Student: The target is the AbrB/MazE/SpoVT family DNA-binding domain-containing protein from Metabacillus idriensis.

Target sequence: MLRFIKEVKLRKNGQILIPSEVRNEFNLKIGNIVKILSEDNSIILTKDKDLKLENESVISQRGSVSIPIEIRKIKKLSENMIFQMGVDKDRKRIYLVPKL

Starting minibinder: HPDPEKMSIAELEEFLKYVVLYSAEPSLKAFGFPAVEGDPDSNDAIANEYFLKARAVLAEKQQ

Predicted starting complex, target first:
């Protein structure tokens, strides 16, 4: 079941800061790899290693991930765009849904 | 400029260990990256790019 956490901003150069409460819940540490999936209306972040080769990003010292430029172009994302960040604990997925 | 294609396996392993931990501007400059002063978002993007490239090169060399 999807649970809303907070709003996050798409920062310069495609950066999304993952809130510390979300990083703790999913055990996301500096240097971990996350998979970035593109859906119709959302972007999904996951550590699921069984996924076939997908766009990847490494978690930075600040707890940020880079949304790949390919996804940013396809979804026409721009700096300062706001996402509603939600989590699905059972599927171990983080969802970014654009706030229009 | 650091070039993962020119690094040995040992150099790549060392590089991957530290590039993300030291994405702050002074550390990126110490590794020879084109760090951007006062711009942590750009520096995190730079670190991500080099990490992923180095990881791919390391995997290729270990085949």
């Amino acid at each position: 079941m999807l649970r809303f956490i907070k709003e996050v901003k798409l920062r310069k150069n495609g950066q999304i800061l993952i809130p510390s409460e979300v990083r703790n819940e999913f055990n996301l540490k500096i240097g971990n790899i996350v998979k970035i999936l593109s859906e119709d209306n959302s972007i999904i972040l996951t550590k699921d290693k069984d996924l076939k080769l997908e766009n990847e990003s490494v978690i930075s010292q600040r707890g940020s991930v880079s949304i790949p430029i390919e996804i940013r172009k396809i979804k026409k994302l721009s700096e300062n765009m706001i996402f509603q960040m939600g989590v699905d604990k059972d599927r171990k997925r983080i969802y970014l849904v654009p706030k229009l | 400029h650091p070039d993962p294609e020119k690094m040995s396996i040992a150099e790549l392993e060392e590089f991957l260990k530290y590039v993300v931990l030291y994405s702050a501007e002074p550390s990126l400059k110490a590794f020879g990256f084109p760090a951007v002063e006062g711009d942590p978002d750009s520096n995190d993007a730079i670190a991500n790019e080099y990490f992923l490239k180095a990881r791919a090169v390391l995997a290729e060399k270990q085949q």

Tutor: All structures and binding effects here are predictions, so experiments might show something different.

Student: What does Asp41Glu, in the binder's third helix, do to binding?

Tutor: Nothing notable; predicted binding holds steady. Asp41 lies against the target's Arg11, Lys12 and Gln15, forming salt bridges with Arg11 and Arg62. The longer glutamate keeps all but the Arg62 bridge. Elsewhere, binder Val20 gains a backbone hydrogen bond to target Gln61, while Val20, Leu21 and Pro40 lose other contacts. The starting design remains the running best.

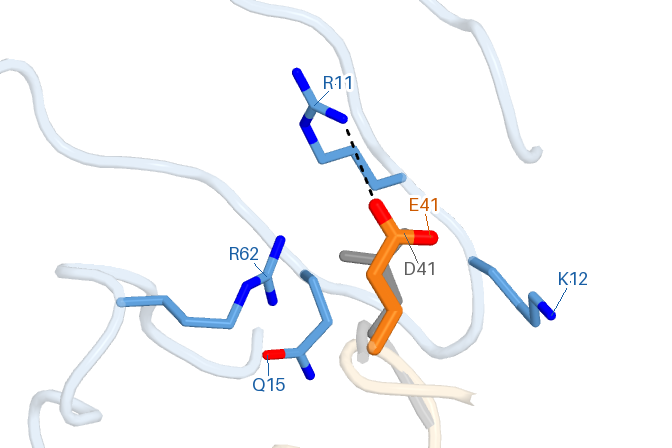
Asp41Glu, with the old side chain gray, the new one orange, and target Arg11, Lys12, Gln15 and Arg62 blue. These views use one predicted model apiece and draw its polar contacts as dashes; the text follows the consensus of the predictions, so the two can differ.

Student: How would you characterise the impact of Asp41Gln on the bound state?

Tutor: It is predicted to be destabilised. Glutamine still touches the target's Arg11 and Lys12, but loses Gln15 and the salt bridges. The similarly sized glutamate was tolerated with much the same shifts elsewhere, so the missing negative charge is the likely cause. Asp41 stays.

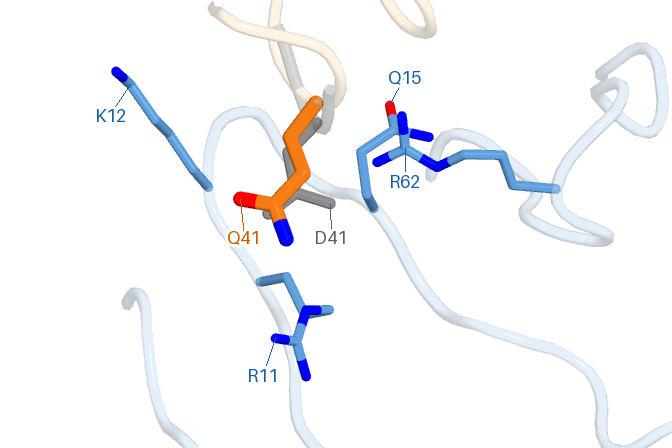
Asp41Gln with target Arg11, Lys12, Gln15 and Arg62.

Student: Does Asp39Phe reduce the binder's affinity?

Tutor: Yes, predicted affinity falls sharply, and no reliable complex emerges. Asp39, in a binder loop, rests against target Lys12 and forms a salt bridge with it. A bulky, uncharged ring cannot replace that pairing, which may explain the loss. The mutation is dropped.

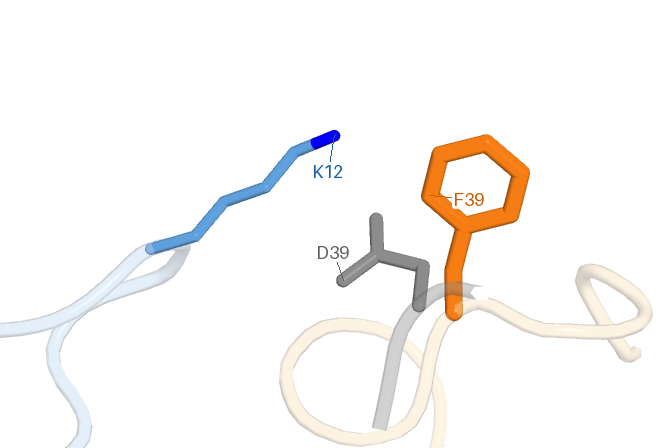
Asp39Phe with target Lys12.

Student: Is binding preserved, improved or reduced following Asp44Tyr?

Tutor: Greatly reduced in the prediction, with the binder's placement left uncertain. Asp44, in the third helix, hydrogen-bonds to the target's Ser60 and Ser64 and pairs with Arg62. Tyrosine lacks the charge and is probably too large for this polar site, so Asp44 stays.

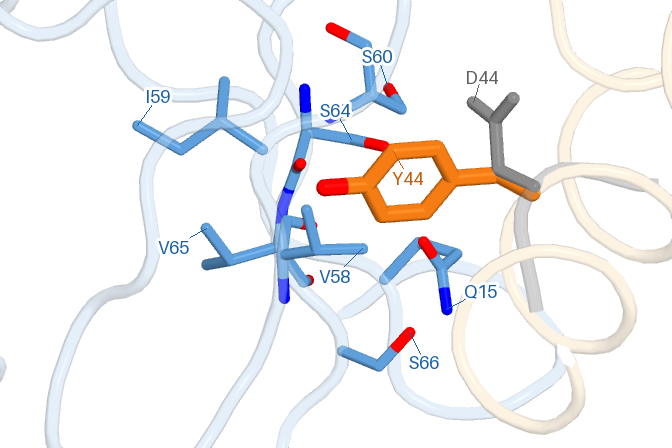
Asp44Tyr, overlaid on the earlier pose, with target residues including Ser60 and Ser64.

Student: Does Ala45Met together with Asn48Leu hurt binding?

Tutor: Yes, modelled binding suffers badly, and no convincing pose is found. In the third helix, Ala45 only grazes the target's Asn13, Gln15 and Ser66. Asn48 touches Val58 and Ser66 and hydrogen-bonds to Ser57 and the Val58 backbone. Leucine's side chain cannot make those bonds, and methionine may crowd its neighbours. Either could be responsible, and neither is kept.

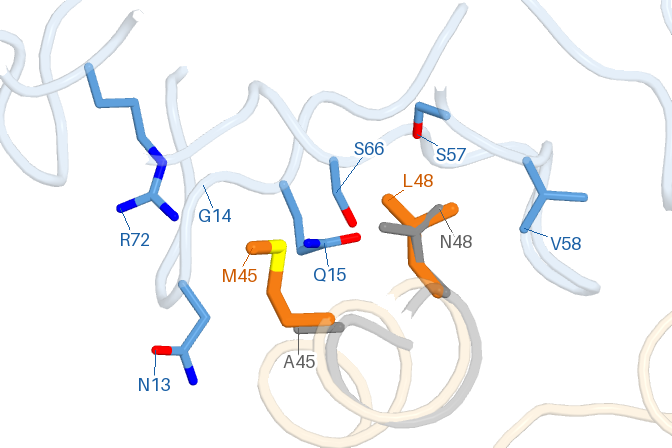
Ala45Met and Asn48Leu, overlaid on the earlier pose, with target residues including Asn13, Ser57, Val58 and Ser66.

Student: What do Ser23Asn and Asn48Ile do to binding?

Tutor: They are predicted to weaken it greatly, leaving no dependable pose. Ser23, in a binder loop, just brushes target Gln61, while isoleucine removes Asn48's hydrogen-bonding amide. Both variants with a hydrophobic residue at 48 fare badly, suggesting the amide matters, though each carries another mutation. The running best is unchanged.

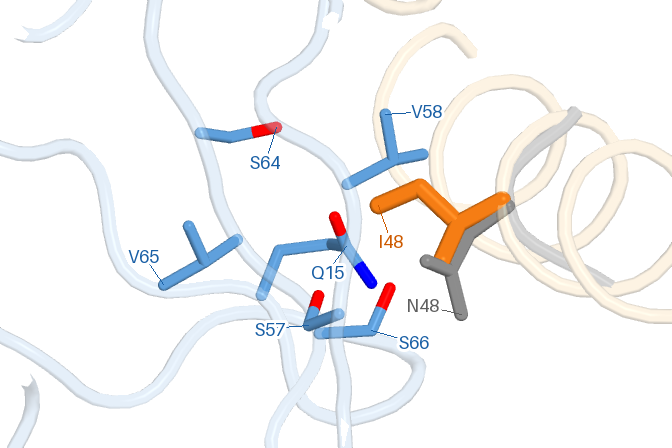
Asn48Ile, overlaid on the earlier pose, with target residues including Ser57, Val58 and Ser66.

Student: How do Asp44His and Phe51Ile together affect the bound state?

Tutor: The computed bound state is strongly destabilised, and its arrangement becomes uncertain. Histidine, like tyrosine, puts a ring where Asp44's carboxylate meets the target's serines and Arg62. Isoleucine replaces the third-helix phenylalanine covering the target's hydrophobic Ile33 and Val58. Both losses could contribute, and the pair is discarded.

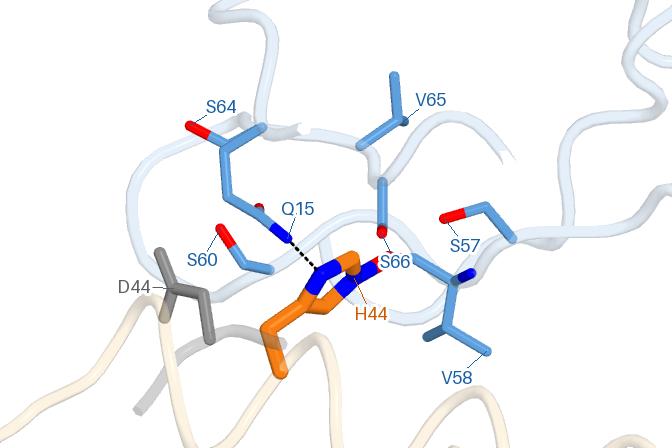
Asp44His with target residues including Ser60, Ser64 and Ser66.

Student: Does Ser42Phe lower affinity?

Tutor: No, predicted affinity stays about level. Ser42, early in the third helix, hydrogen-bonds to target Asn13, and phenylalanine leans against that residue instead. Binder Ala45 also settles against Asn13, while Asp39 loses its close packing with target Lys12. There seems to be room for bulk here, but without a gain Ser42 stays.

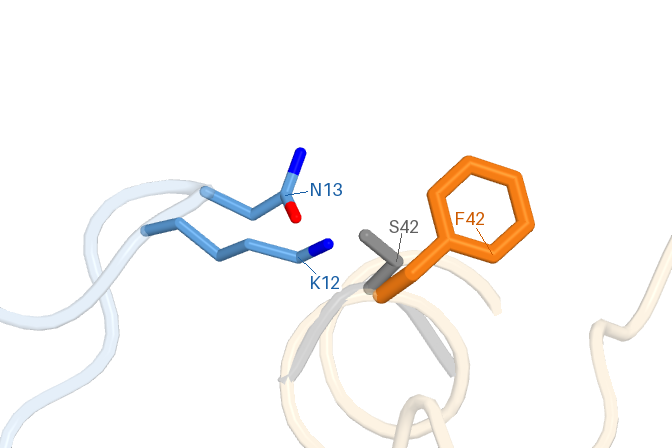
Ser42Phe with target Lys12 and Asn13.

Student: Is binding preserved, improved or reduced following Glu5Asp and Ala45Ser?

Tutor: Improved, according to the prediction. Binder loop position 5 has no lasting target contact with either residue. Ser45, like alanine, only skims the target's Asn13, Gln15 and Ser66. A small hydroxyl could suit those polar neighbours, but the contacts do not explain the gain, and neither mutation can be credited alone. Both enter the new running best.

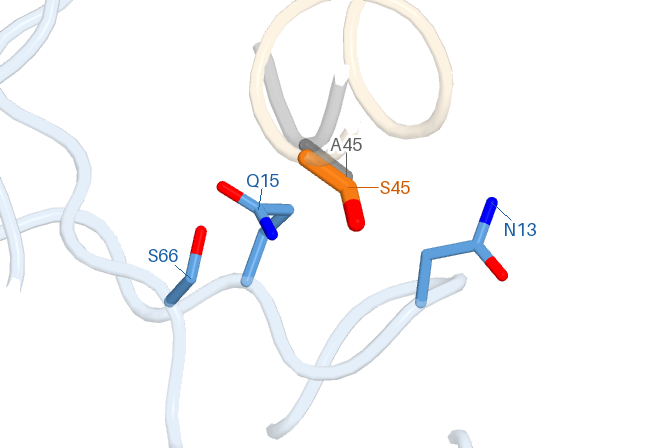
Ala45Ser with target Asn13, Gln15 and Ser66.

Student: Do Leu21Met and Phe51Leu hurt binding?

Tutor: Yes, predicted binding is weaker. In the first helix, Leu21 only grazes target Gln61 in the running best, and Met21 gains a backbone hydrogen bond to it. Leu51 keeps target Val58 but no longer reaches Ile33, and binder Asn48 loses its packing against Val58. Poorer coverage of this hydrophobic patch is a plausible cause, although the mutations are not separated. Neither is kept.

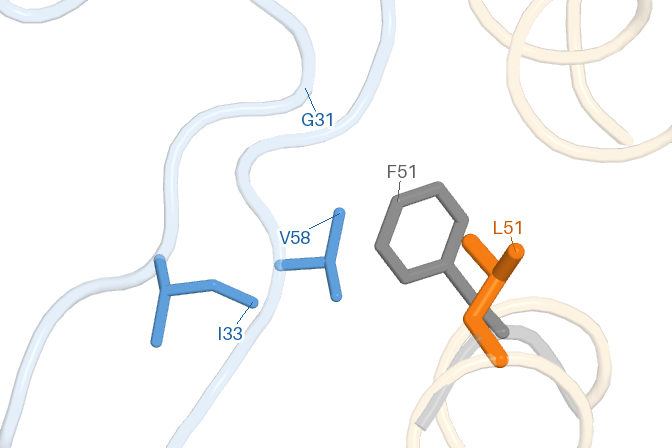
Phe51Leu with target Gly31, Ile33 and Val58.

Student: What does Asp41Leu do to binding?

Tutor: It weakens predicted binding drastically, and the binder finds no trustworthy position. Leucine puts a nonpolar group among the target's Arg11, Lys12, Gln15 and Arg62. The series suggests a preference: a negative charge is best, a neutral amide worse and a hydrocarbon worst. Asp41 stays.

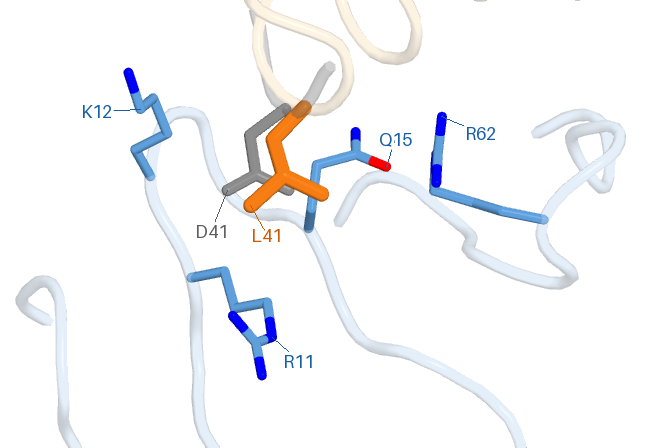
Asp41Leu with target Arg11, Lys12, Gln15 and Arg62.

Student: How would you characterise the impact of Pro26Arg on the bound state?

Tutor: It is predicted to be stabilised. Neither residue at this second-helix position touches the target consistently, so contacts offer no explanation. Replacing proline might alter the binder's local backbone, but that is conjecture. Arg26 joins Asp5 and Ser45 in the running best.

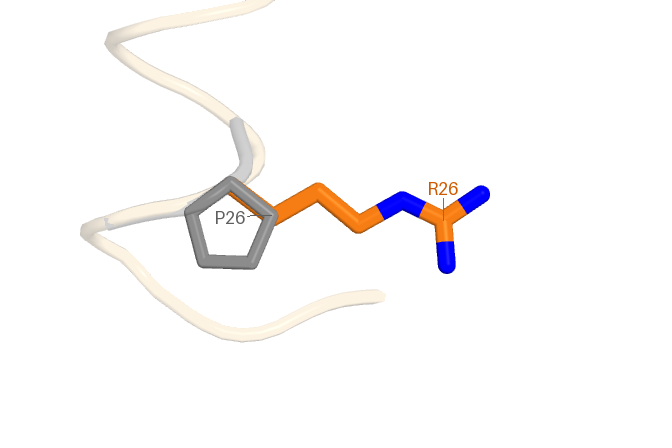
Pro26Arg, with no target residue close enough to draw.

Student: Does Lys17Glu reduce affinity?

Tutor: No, computed affinity is about the same. This first-helix position makes no persistent target contact before or after, which probably explains why reversing its charge matters little. Lys17 stays.

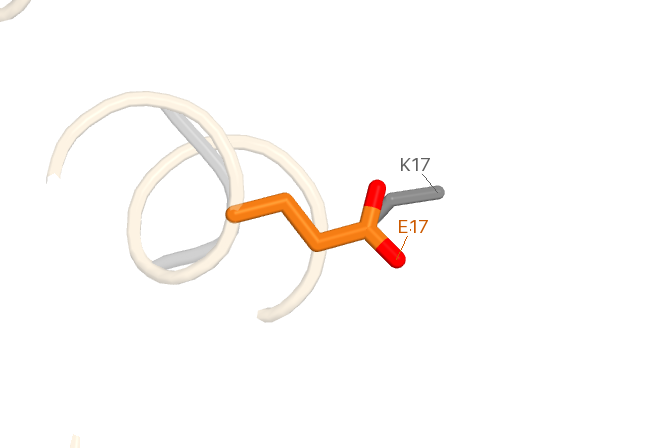
Lys17Glu, with no target residue near enough to show.

Student: Is binding preserved, improved or reduced by the reversion Ser45Ala?

Tutor: Preserved, in the prediction. In the current running best, Ser45 rests against target Asn13, whereas alanine makes only glancing contact with Asn13, Gln15 and Ser66. The hydroxyl therefore seems dispensable here, which cautions against crediting it for the earlier gain. With no improvement, Ser45 is retained.

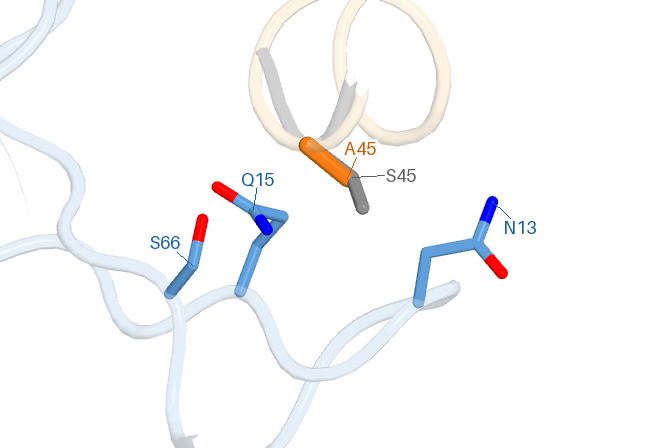
Ser45Ala with target Asn13, Gln15 and Ser66.

Student: Do Leu52Thr and Arg55Trp hurt binding?

Tutor: Yes, predicted binding deteriorates severely, with no credible docked arrangement. Further along the third helix, Leu52 lies against target Glu56, while Arg55 forms a salt bridge with Glu56 and touches Ile33. Tryptophan removes the positive charge, and threonine is shorter and less favourable in helices. Their effects cannot be separated, and both are dropped.

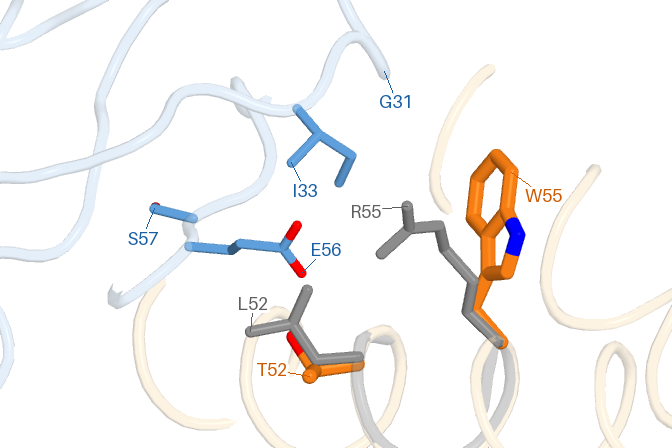
Leu52Thr and Arg55Trp, overlaid on the earlier pose, with target Gly31, Ile33, Glu56 and Ser57.

Student: What does Pro4Val do to binding?

Tutor: Little; modelled binding holds steady. In this loop near the binder's N-terminus, neither proline nor valine maintains contact with the target. Pro4 stays.

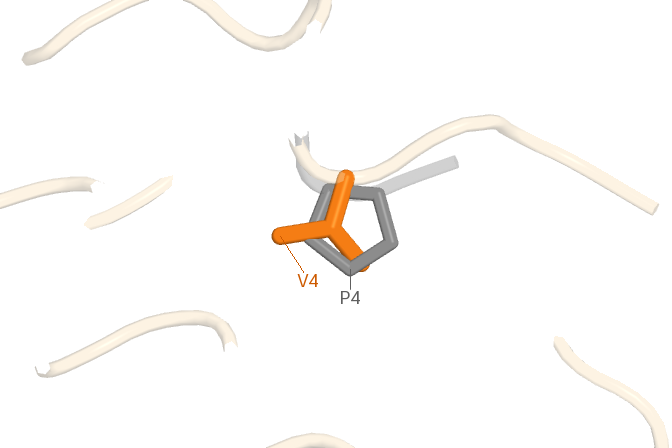
Pro4Val, with no target residue close enough to draw.

Student: How does Leu52Gln affect the bound state?

Tutor: The predicted bound state is essentially unaltered. Glutamine lies against target Glu56 as leucine does, so this position apparently need not be hydrophobic. Binder Asn48 loses its hydrogen bond to target Ser57 without evident cost, suggesting that this particular bond is not essential. Leu52 stays.

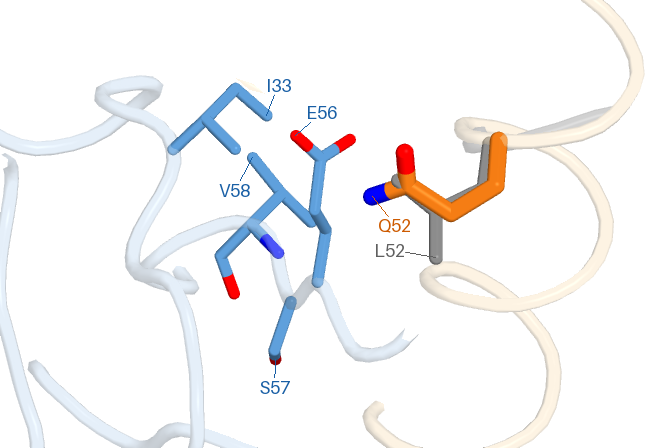
Leu52Gln with target Ile33, Glu56, Ser57 and Val58.

Student: Which design is best overall?

Tutor: The one carrying Glu5Asp, Pro26Arg and Ala45Ser. It is predicted to bind far better than the start, with a confidently modelled interface, though its contacts leave that gain largely unexplained.

Final sequence: HPDPDKMSIAELEEFLKYVVLYSAERSLKAFGFPAVEGDPDSNDSIANEYFLKARAVLAEKQQ

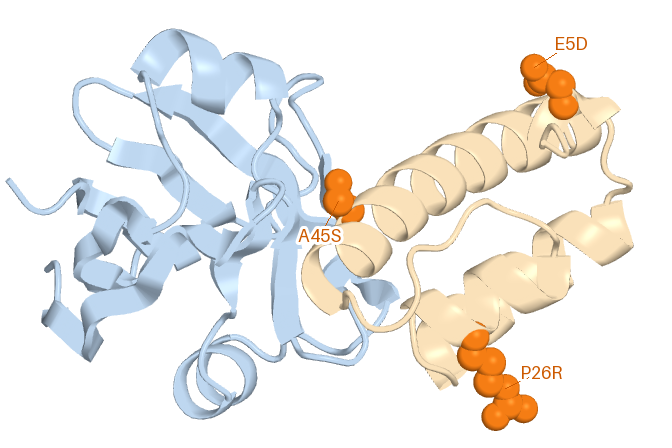
The final complex, with the target pale blue, the binder pale orange, and side chains that differ from the start as orange spheres.

Student: What does this target want from a binder?

Tutor: The predictions favor an interface carried by the third helix and the loop before it. At one end, they favor acidic side chains: Asp39 for the target's Lys12, aspartate or glutamate at 41 for its Arg11 region, and Asp44 for its Ser60, Ser64 and Arg62.

Further along, they favor Asn48's amide against the target's Ser57 and Val58, Phe51's ring across Ile33 and Val58, and Arg55's positive charge beside Glu56. That evidence is less direct, because these binder positions change only in paired mutations.

Binder position 42 accepts serine or phenylalanine, 45 serine or alanine, and 52 leucine or glutamine. The predictions argue most clearly against replacing the acids at 39, 41 and 44 with uncharged or bulky groups, and more tentatively against making 48 hydrophobic, shrinking 51 or removing the charge at 55.